# Side-chain edits in a minibinder against glutathione S-transferase

The target was glutathione S-transferase from Betaproteobacteria.

Target sequence: MKNLTLYTYPKSRGISVVWMLKECGATFDTVLLSYGDTTQSPDHLAVKSADYLAVNPMGKVPALKADDTVITEAAAIVTFLAEQFPERGLIPAAGSLARGEYYRWLCFAINLEYAAFDRRDQTTSDAERHKRIGYGDCDTAFGVLRDHLARHDFIVGKQFSALDIYYTMLLVQFTRVMPVEGIACDVFDAYIARHTARAAFGETMAWVEAEMAKMG

Starting binder sequence: GKLSLEEIIEIAREYLQEKKDADDDDIDDEDDEEAKSAARDARKYDLFYLELMLIHLENQFKEEMREKRRRR

Modelled complex:
Amino acid sequence: MKNLTLYTYPKSRGISVVWMLKECGATFDTVLLSYGDTTQSPDHLAVKSADYLAVNPMGKVPALKADDTVITEAAAIVTFLAEQFPERGLIPAAGSLARGEYYRWLCFAINLEYAAFDRRDQTTSDAERHKRIGYGDCDTAFGVLRDHLARHDFIVGKQFSALDIYYTMLLVQFTRVMPVEGIACDVFDAYIARHTARAAFGETMAWVEAEMAKMG
Amino acid sequence: GKLSLEEIIEIAREYLQEKKDADDDDIDDEDDEEAKSAARDARKYDLFYLELMLIHLENQFKEEMREKRRRR
């Protein structure tokens, strides 16, 4: 078993990695991070500190250290963890066709995020820019997801995977936290409700509460 | 405790809406651009956590209602 250390701010998108760790039944250590001024909070590191930038040069959370290897990017982290606990069935078998679908949806999630941020931020539309940018337009991308989830309970196959954690958090972000106009729908609401009803999600929320209490 | 789960959910919804409505007023008064950026990050993460907590509470409420109907 690898020694796992999670570098995160408890309220951040790093919640997806904690949820994944709970689904895995993994034990892990935590290094608490903050954004902004840390001179008033000696119990955690600043995300822009030299100590943390040595772990993740982007100065962002989450980062997972497994033994001597640091893995960044939440999507990569949850996929790595799914492979470390194969008995949990959180990723299709290596070499399977379903694993190909897993990679497709993993990459697609990143495209969805960029498309959503472009619309939310009202980035100036430029036909030449859209031709160069690979994620397409926001309505098309979320339409593809909506149609898929209207017919399937899970992103891939017939069982819960690491992608359902990632996509649930993505949808909460863009339909509730920072809603993107025209995206929310009953299909996404049902998908969110289905997966957040899992015991590991509740355990994750309890973890966030306990860790935030340590930061005062 | 003293409050029902339904009452806690309503309080959480009201609090969340208040945080959304007050979003940029205090931040826009700050002259320091680094302080503004940090405040926006803090607000974003607070809202993210609050939405997830509300979802969690709503799931617990649905389970309580399901248990009540089963015993009727």

All structures and effects on binding described here came from computational prediction, and none was measured in an experiment.

## The binder's second helix and the surface beneath it

The first variant, Y45F/E51K/L54R/I55V, was predicted to bind far worse than the starting design. Binder Glu51 had formed a salt bridge with target Arg176, with binder Leu54 and Ile55 alongside, while binder Tyr45 had rested on the target's loops. Two new positive charges near that arginine may have been repelled, but the modelled complex was too uncertain to show this.

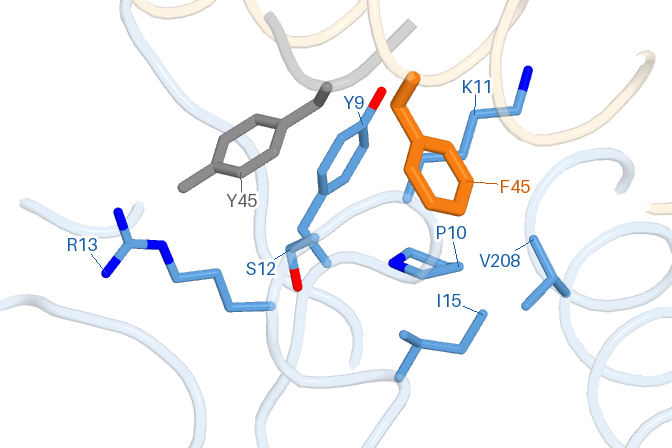
Y45F near target Tyr9, Lys11 and Ser12, with the old side chain gray, the new one orange and target residues blue. Dashes in these pictures mark polar contacts in a single prediction; some don't hold up in repeat predictions, and the text doesn't count them.

With Y45K/F48K, predicted affinity fell below that of the starting design. Binder Lys45 kept the tyrosine's contacts with target Tyr9 and Tyr35 but lost Lys11 and Ser12. Binder Phe48 had reached target Ser12, Arg13, Ile15 and Val177, whereas lysine retained only Val177, suggesting that a flexible, charged chain replaced the ring poorly.

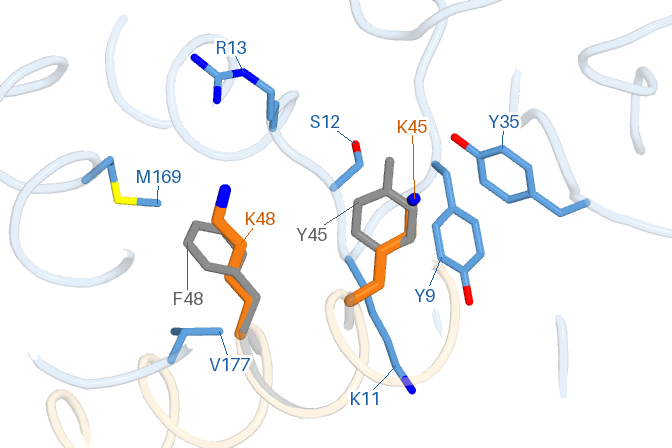
F48K and Y45K among target Tyr9, Ser12, Arg13, Tyr35 and Val177.

D46E/N59H raised predicted affinity and became the parent sequence. Binder Glu46 preserved the aspartate's salt bridge to target Lys11. Binder Asn59 had hydrogen-bonded only to target Thr196; histidine kept those bonds, added others to the backbone of Ala193 and Ala197, and lay against all three. This broader attachment probably explained the gain, although the edits were not separated and binder Glu51 lost its salt bridge.

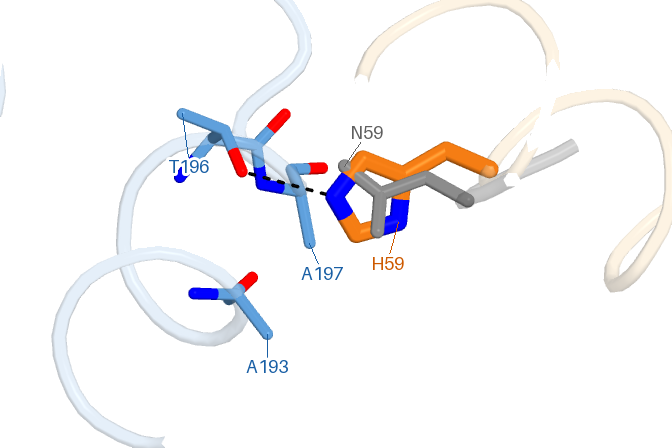
N59H beside target Ala193, Thr196 and Ala197.

## The hydrophobic pocket and its rim

E46K/Y49I/L52Y/M53L was far inferior to the new parent sequence by the score, and no reliable placement emerged. Binder Leu52 had occupied a pocket of target Ile15, Met169, Val172, Phe201 and Met205, with binder Tyr49 and Met53 also covering that last residue. Tyrosine may have crowded the pocket, while binder Lys46 brought a like charge toward target Lys11.

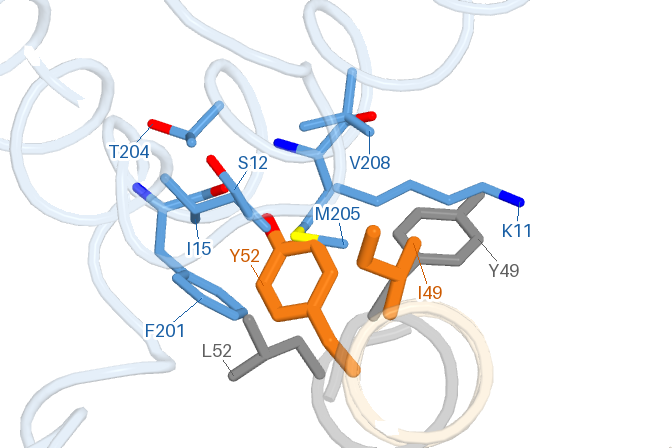
L52Y and Y49I laid onto the earlier design's pose, near target Lys11, Ile15, Phe201 and Met205.

Predicted affinity decreased sharply with E51A/L52G. Binder Ala51 only grazed target Arg176 and Val177, against which the glutamate had lain, and binder Gly52 scarcely reached target Phe201 and Met205. Neighbouring contacts also rearranged. Removing both side chains probably left the centre underfilled, and glycine may have destabilized the helix as well.

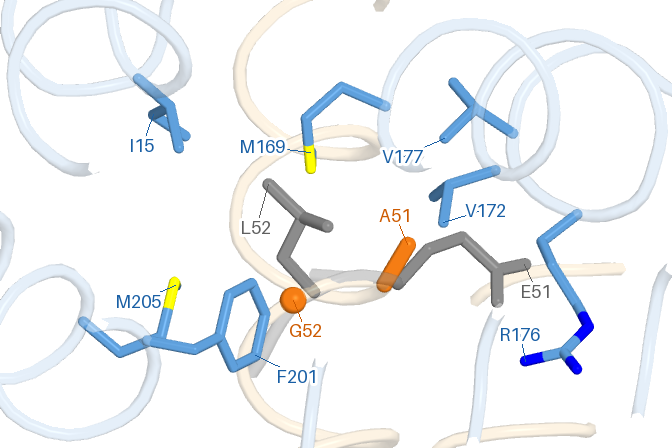
L52G and E51A with target Arg176, Val177, Phe201 and Met205.

The variant D41K/E46D/L47E/I55T was predicted to bind much worse, and its contacts could not be assigned with confidence. In the parent sequence, binder Ile55 had leaned on target Arg176 and Thr196, and binder Leu47 had brushed target Val177. Making both more polar may have weakened the pocket's rim. Aspartate at binder position 46 was a less likely cause, having paired with target Lys11 in the starting design.

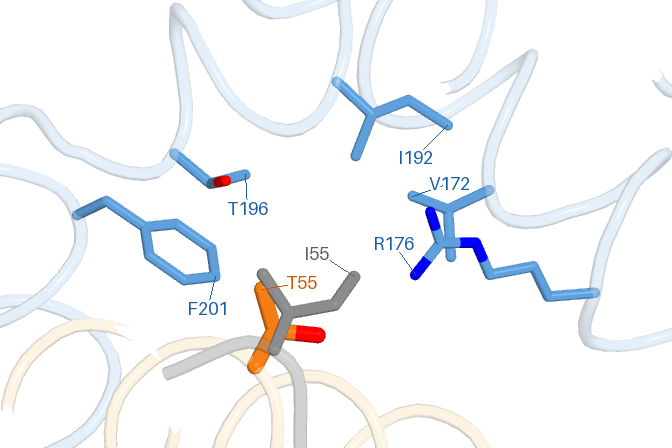
I55T placed on the earlier design's pose, near target Val172, Arg176 and Thr196.

For A38Y/A39H/L52W/H56T, predicted affinity fell steeply. The binder shifted: its Trp52 hydrogen-bonded to the backbone of target Lys11 but lacked the leucine's contacts with Val172, Phe201 and Met205. Binder Thr56 met target Met178, whereas histidine had covered Gly202 and Met205, and binder Tyr38 and His39 found no steady partner. The indole was plausibly too large for the original arrangement.

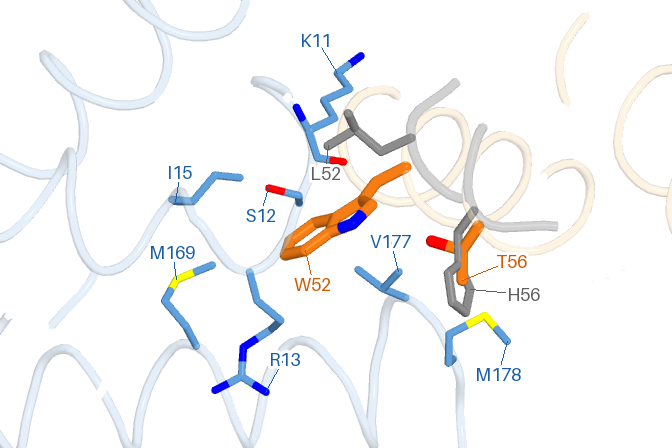
L52W and H56T near target Lys11, Ile15, Met169 and Met178, with the old binder laid onto the new pose.

E46K/L52I was also far inferior by the score. Binder Lys46 lost the salt bridge to target Lys11 and made no lasting contact, while binder Ile52 stayed in the pocket but no longer reached target Ile15. Charge repulsion, the different branching of isoleucine, or both could have been responsible.

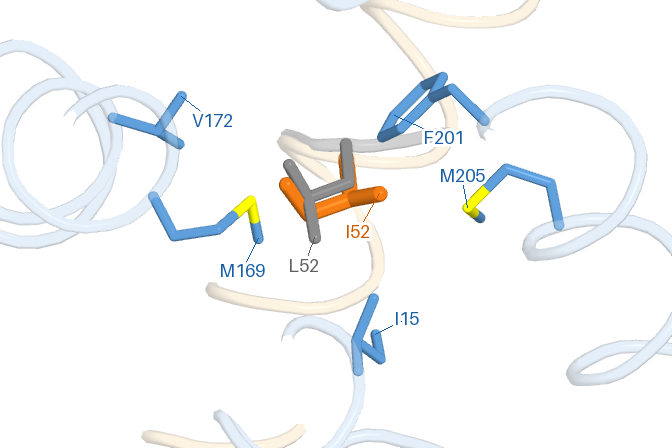
L52I among target Ile15, Met169, Val172, Phe201 and Met205.

## The target's loops and neighbouring helices

D41F/A42W/Y49S/H59Y brought a large decrease in predicted affinity, with no dependable model of the complex. Binder Tyr49 had spanned target Lys11, Met205 and Val208, a surface serine was probably too small to cover. Replacing binder His59 may also have broken its hydrogen bonds around target Thr196. Binder positions 41 and 42 had made little or no contact.

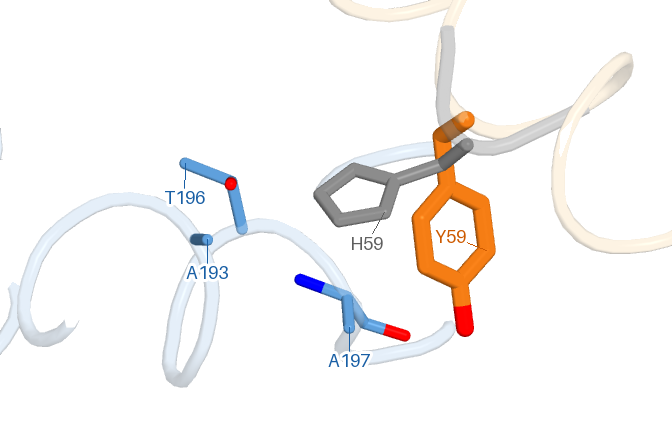
H59Y overlaid on the earlier design's pose, beside target Ala193, Thr196 and Ala197.

A binder carrying D41L/Y45W/F48S/Y49F was predicted to bind far worse than the parent sequence. In a shifted pose, binder Trp45 left target Tyr9 and Tyr35 and took over much of the surface that binder Phe48 had covered. Binder Ser48 held only target Val177, and target Ile15 met binder Phe49 instead of Leu52. The new contacts apparently did not compensate for those displaced.

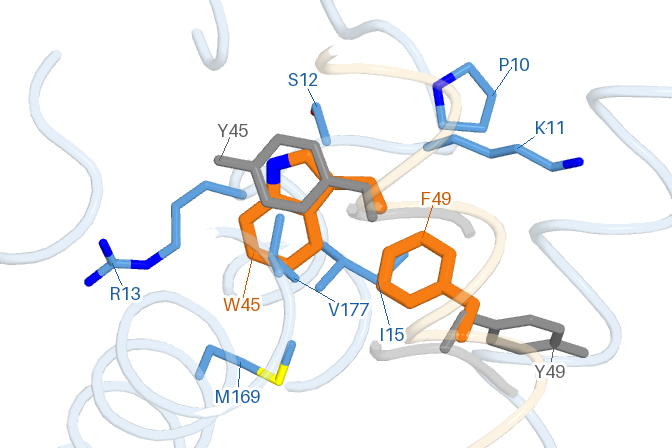
Y45W and Y49F near target Lys11, Arg13, Ile15 and Met169, with the old binder superimposed on the new pose.

Y45D/L52A/M53K/H56Y left predicted affinity essentially unchanged, and the parent sequence was retained. Binder Ala52 touched only target Phe201, and binder Glu46 lost its salt bridge. However, binder Asp45 formed a salt bridge with target Arg13 and hydrogen bonds to its backbone and to Tyr35. Binder Lys53 paired with target Glu209, and binder Tyr56 extended onto target Phe201. These gains may have offset the emptier pocket.

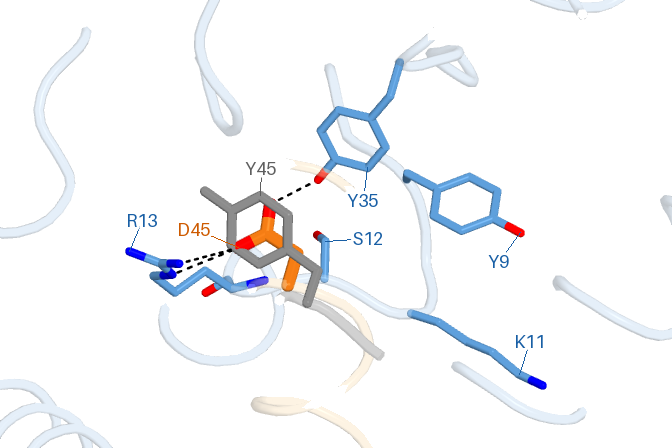
Y45D with target Tyr9, Lys11, Ser12, Arg13 and Tyr35.

With K44Y/E51I/L52E/H56Y, predicted affinity fell greatly, and the binder could not be placed reliably. Its Lys44 had rested on target Met178, and its Glu51 on target Arg176 and Val177. The likeliest liability was glutamate in place of binder Leu52, since burying a charge among nonpolar residues is costly. Binder Tyr56 had already appeared in a variant with no net loss.

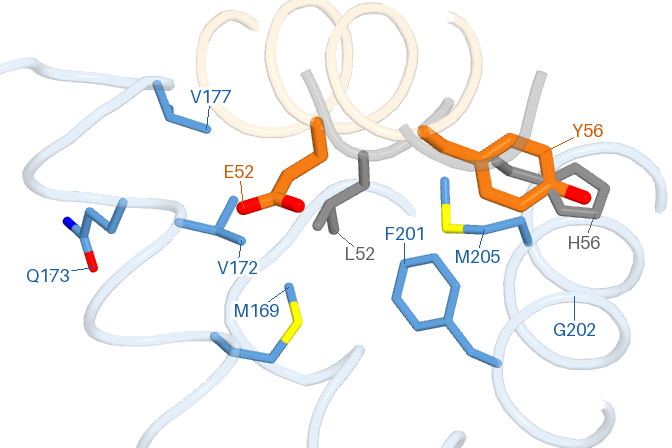
L52E and H56Y near target Met169, Val172, Phe201 and Met205.

By the score, Y45W/F48Y/Y49H/H59Y was inferior to the parent sequence. Binder Tyr48 gained a hydrogen bond to the backbone of target Met169 but gave up Ser12, Arg13 and Ile15. Binder His49 bonded to target Glu209 but left Met205, and binder Trp45 lost target Tyr9 and Tyr35. Binder Tyr59 touched only target Ala197, without the histidine's hydrogen bonds. These losses seemed to outweigh the new polar contacts.

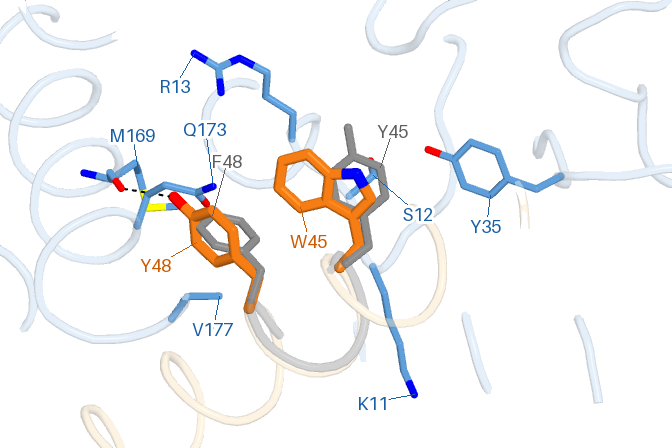
F48Y and Y45W among target Ser12, Arg13, Met169, Gln173 and Val177.

## The edges of the interface

Predicted affinity increased with D23F/D41Q/L47I/M53R, which became the parent sequence. Binder Arg53 exchanged the methionine's packing against target Met205 and Glu209 for a salt bridge with Glu209. Binder Gln41 and Ile47 settled against target Tyr35 and Val177, respectively, which their predecessors had only skimmed, and binder Phe48 additionally reached target Val172. Binder Phe23, on the first helix, made no steady contact. No single edit could be credited.

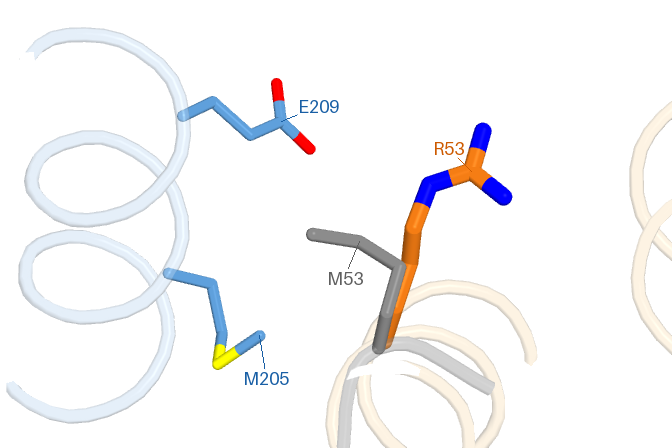
M53R beside target Met205 and Glu209.

R40Y/Q60A was predicted to bind worse than this parent sequence. Neither binder position touched the target consistently before or after the edits, so their own contacts did not explain the result. The effect may have been indirect, as binder Arg53 lost its salt bridge to target Glu209 and binder Phe48 withdrew from target Val172.

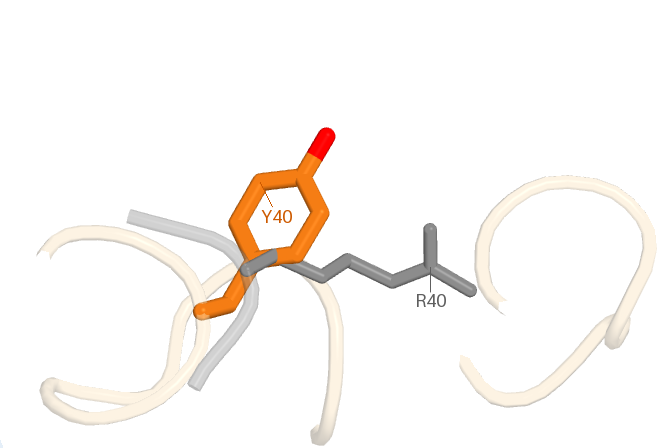
R40Y, with no target residue near enough to be drawn.

Q41I/Y45V/F48T/H59F lowered predicted affinity by a wide margin. Binder Ile41 still met target Tyr35, and binder Val45 lost only target Ser12. Binder Thr48, however, kept just target Val177 from the phenylalanine's broad footprint, and binder Phe59 touched only target Ala197. The smaller side chain at position 48 and the missing hydrogen bonds at position 59 were the most plausible causes.

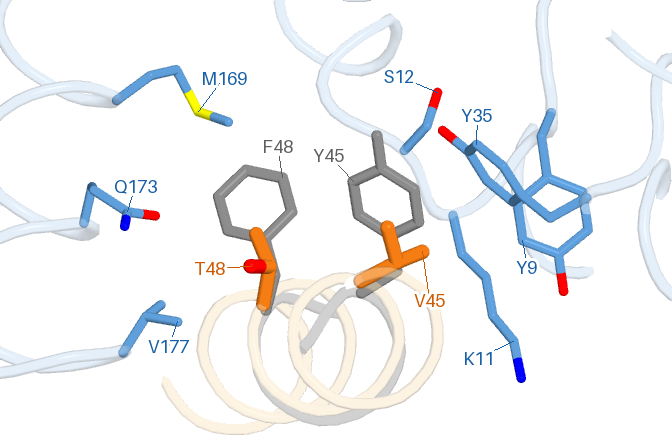
F48T and Y45V with target Tyr9, Lys11, Tyr35, Met169 and Val177.

## The interface as a whole

The best design combined D46E/N59H with D23F/D41Q/L47I/M53R. It was predicted to bind far better than the starting design, through a confidently modelled interface.

Final binder sequence: GKLSLEEIIEIAREYLQEKKDAFDDDIDDEDDEEAKSAARQARKYEIFYLELRLIHLEHQFKEEMREKRRRR

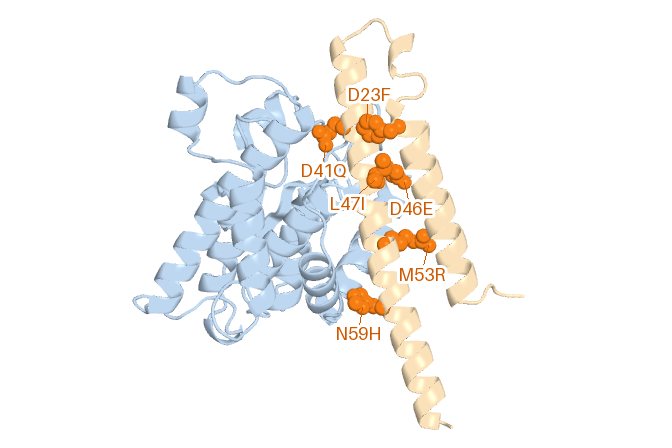
The final complex, with the target pale blue, the binder pale orange and side chains that differ from the start as orange spheres.

The predictions favored a binder helix with a nonpolar centre: Phe48 spanning target Ser12, Ile15, Met169 and Val177, Leu52 filling the adjacent pocket, and Tyr49 covering target Met205 and Val208. Binder Tyr45 lay on the target's loops, while binder His59 supplied a ring able to hydrogen-bond around target Thr196. At the margins they favored complementary charges, with binder Glu46 facing target Lys11 and binder Arg53 facing target Glu209. Binder Gln41, Ile47, Glu51, Ile55 and His56 completed the packing along the rim.

The predictions disfavored variants with small or charged residues at binder position 48, with glycine, glutamate or large aromatics at 52, with tyrosine or phenylalanine at 59, or with positive charges facing target Lys11 or Arg176. Alanine at 52 and aspartate at 45 were tolerated together in a variant that gained new salt bridges. Because every variant carried several edits, these preferences remained inferences from combinations.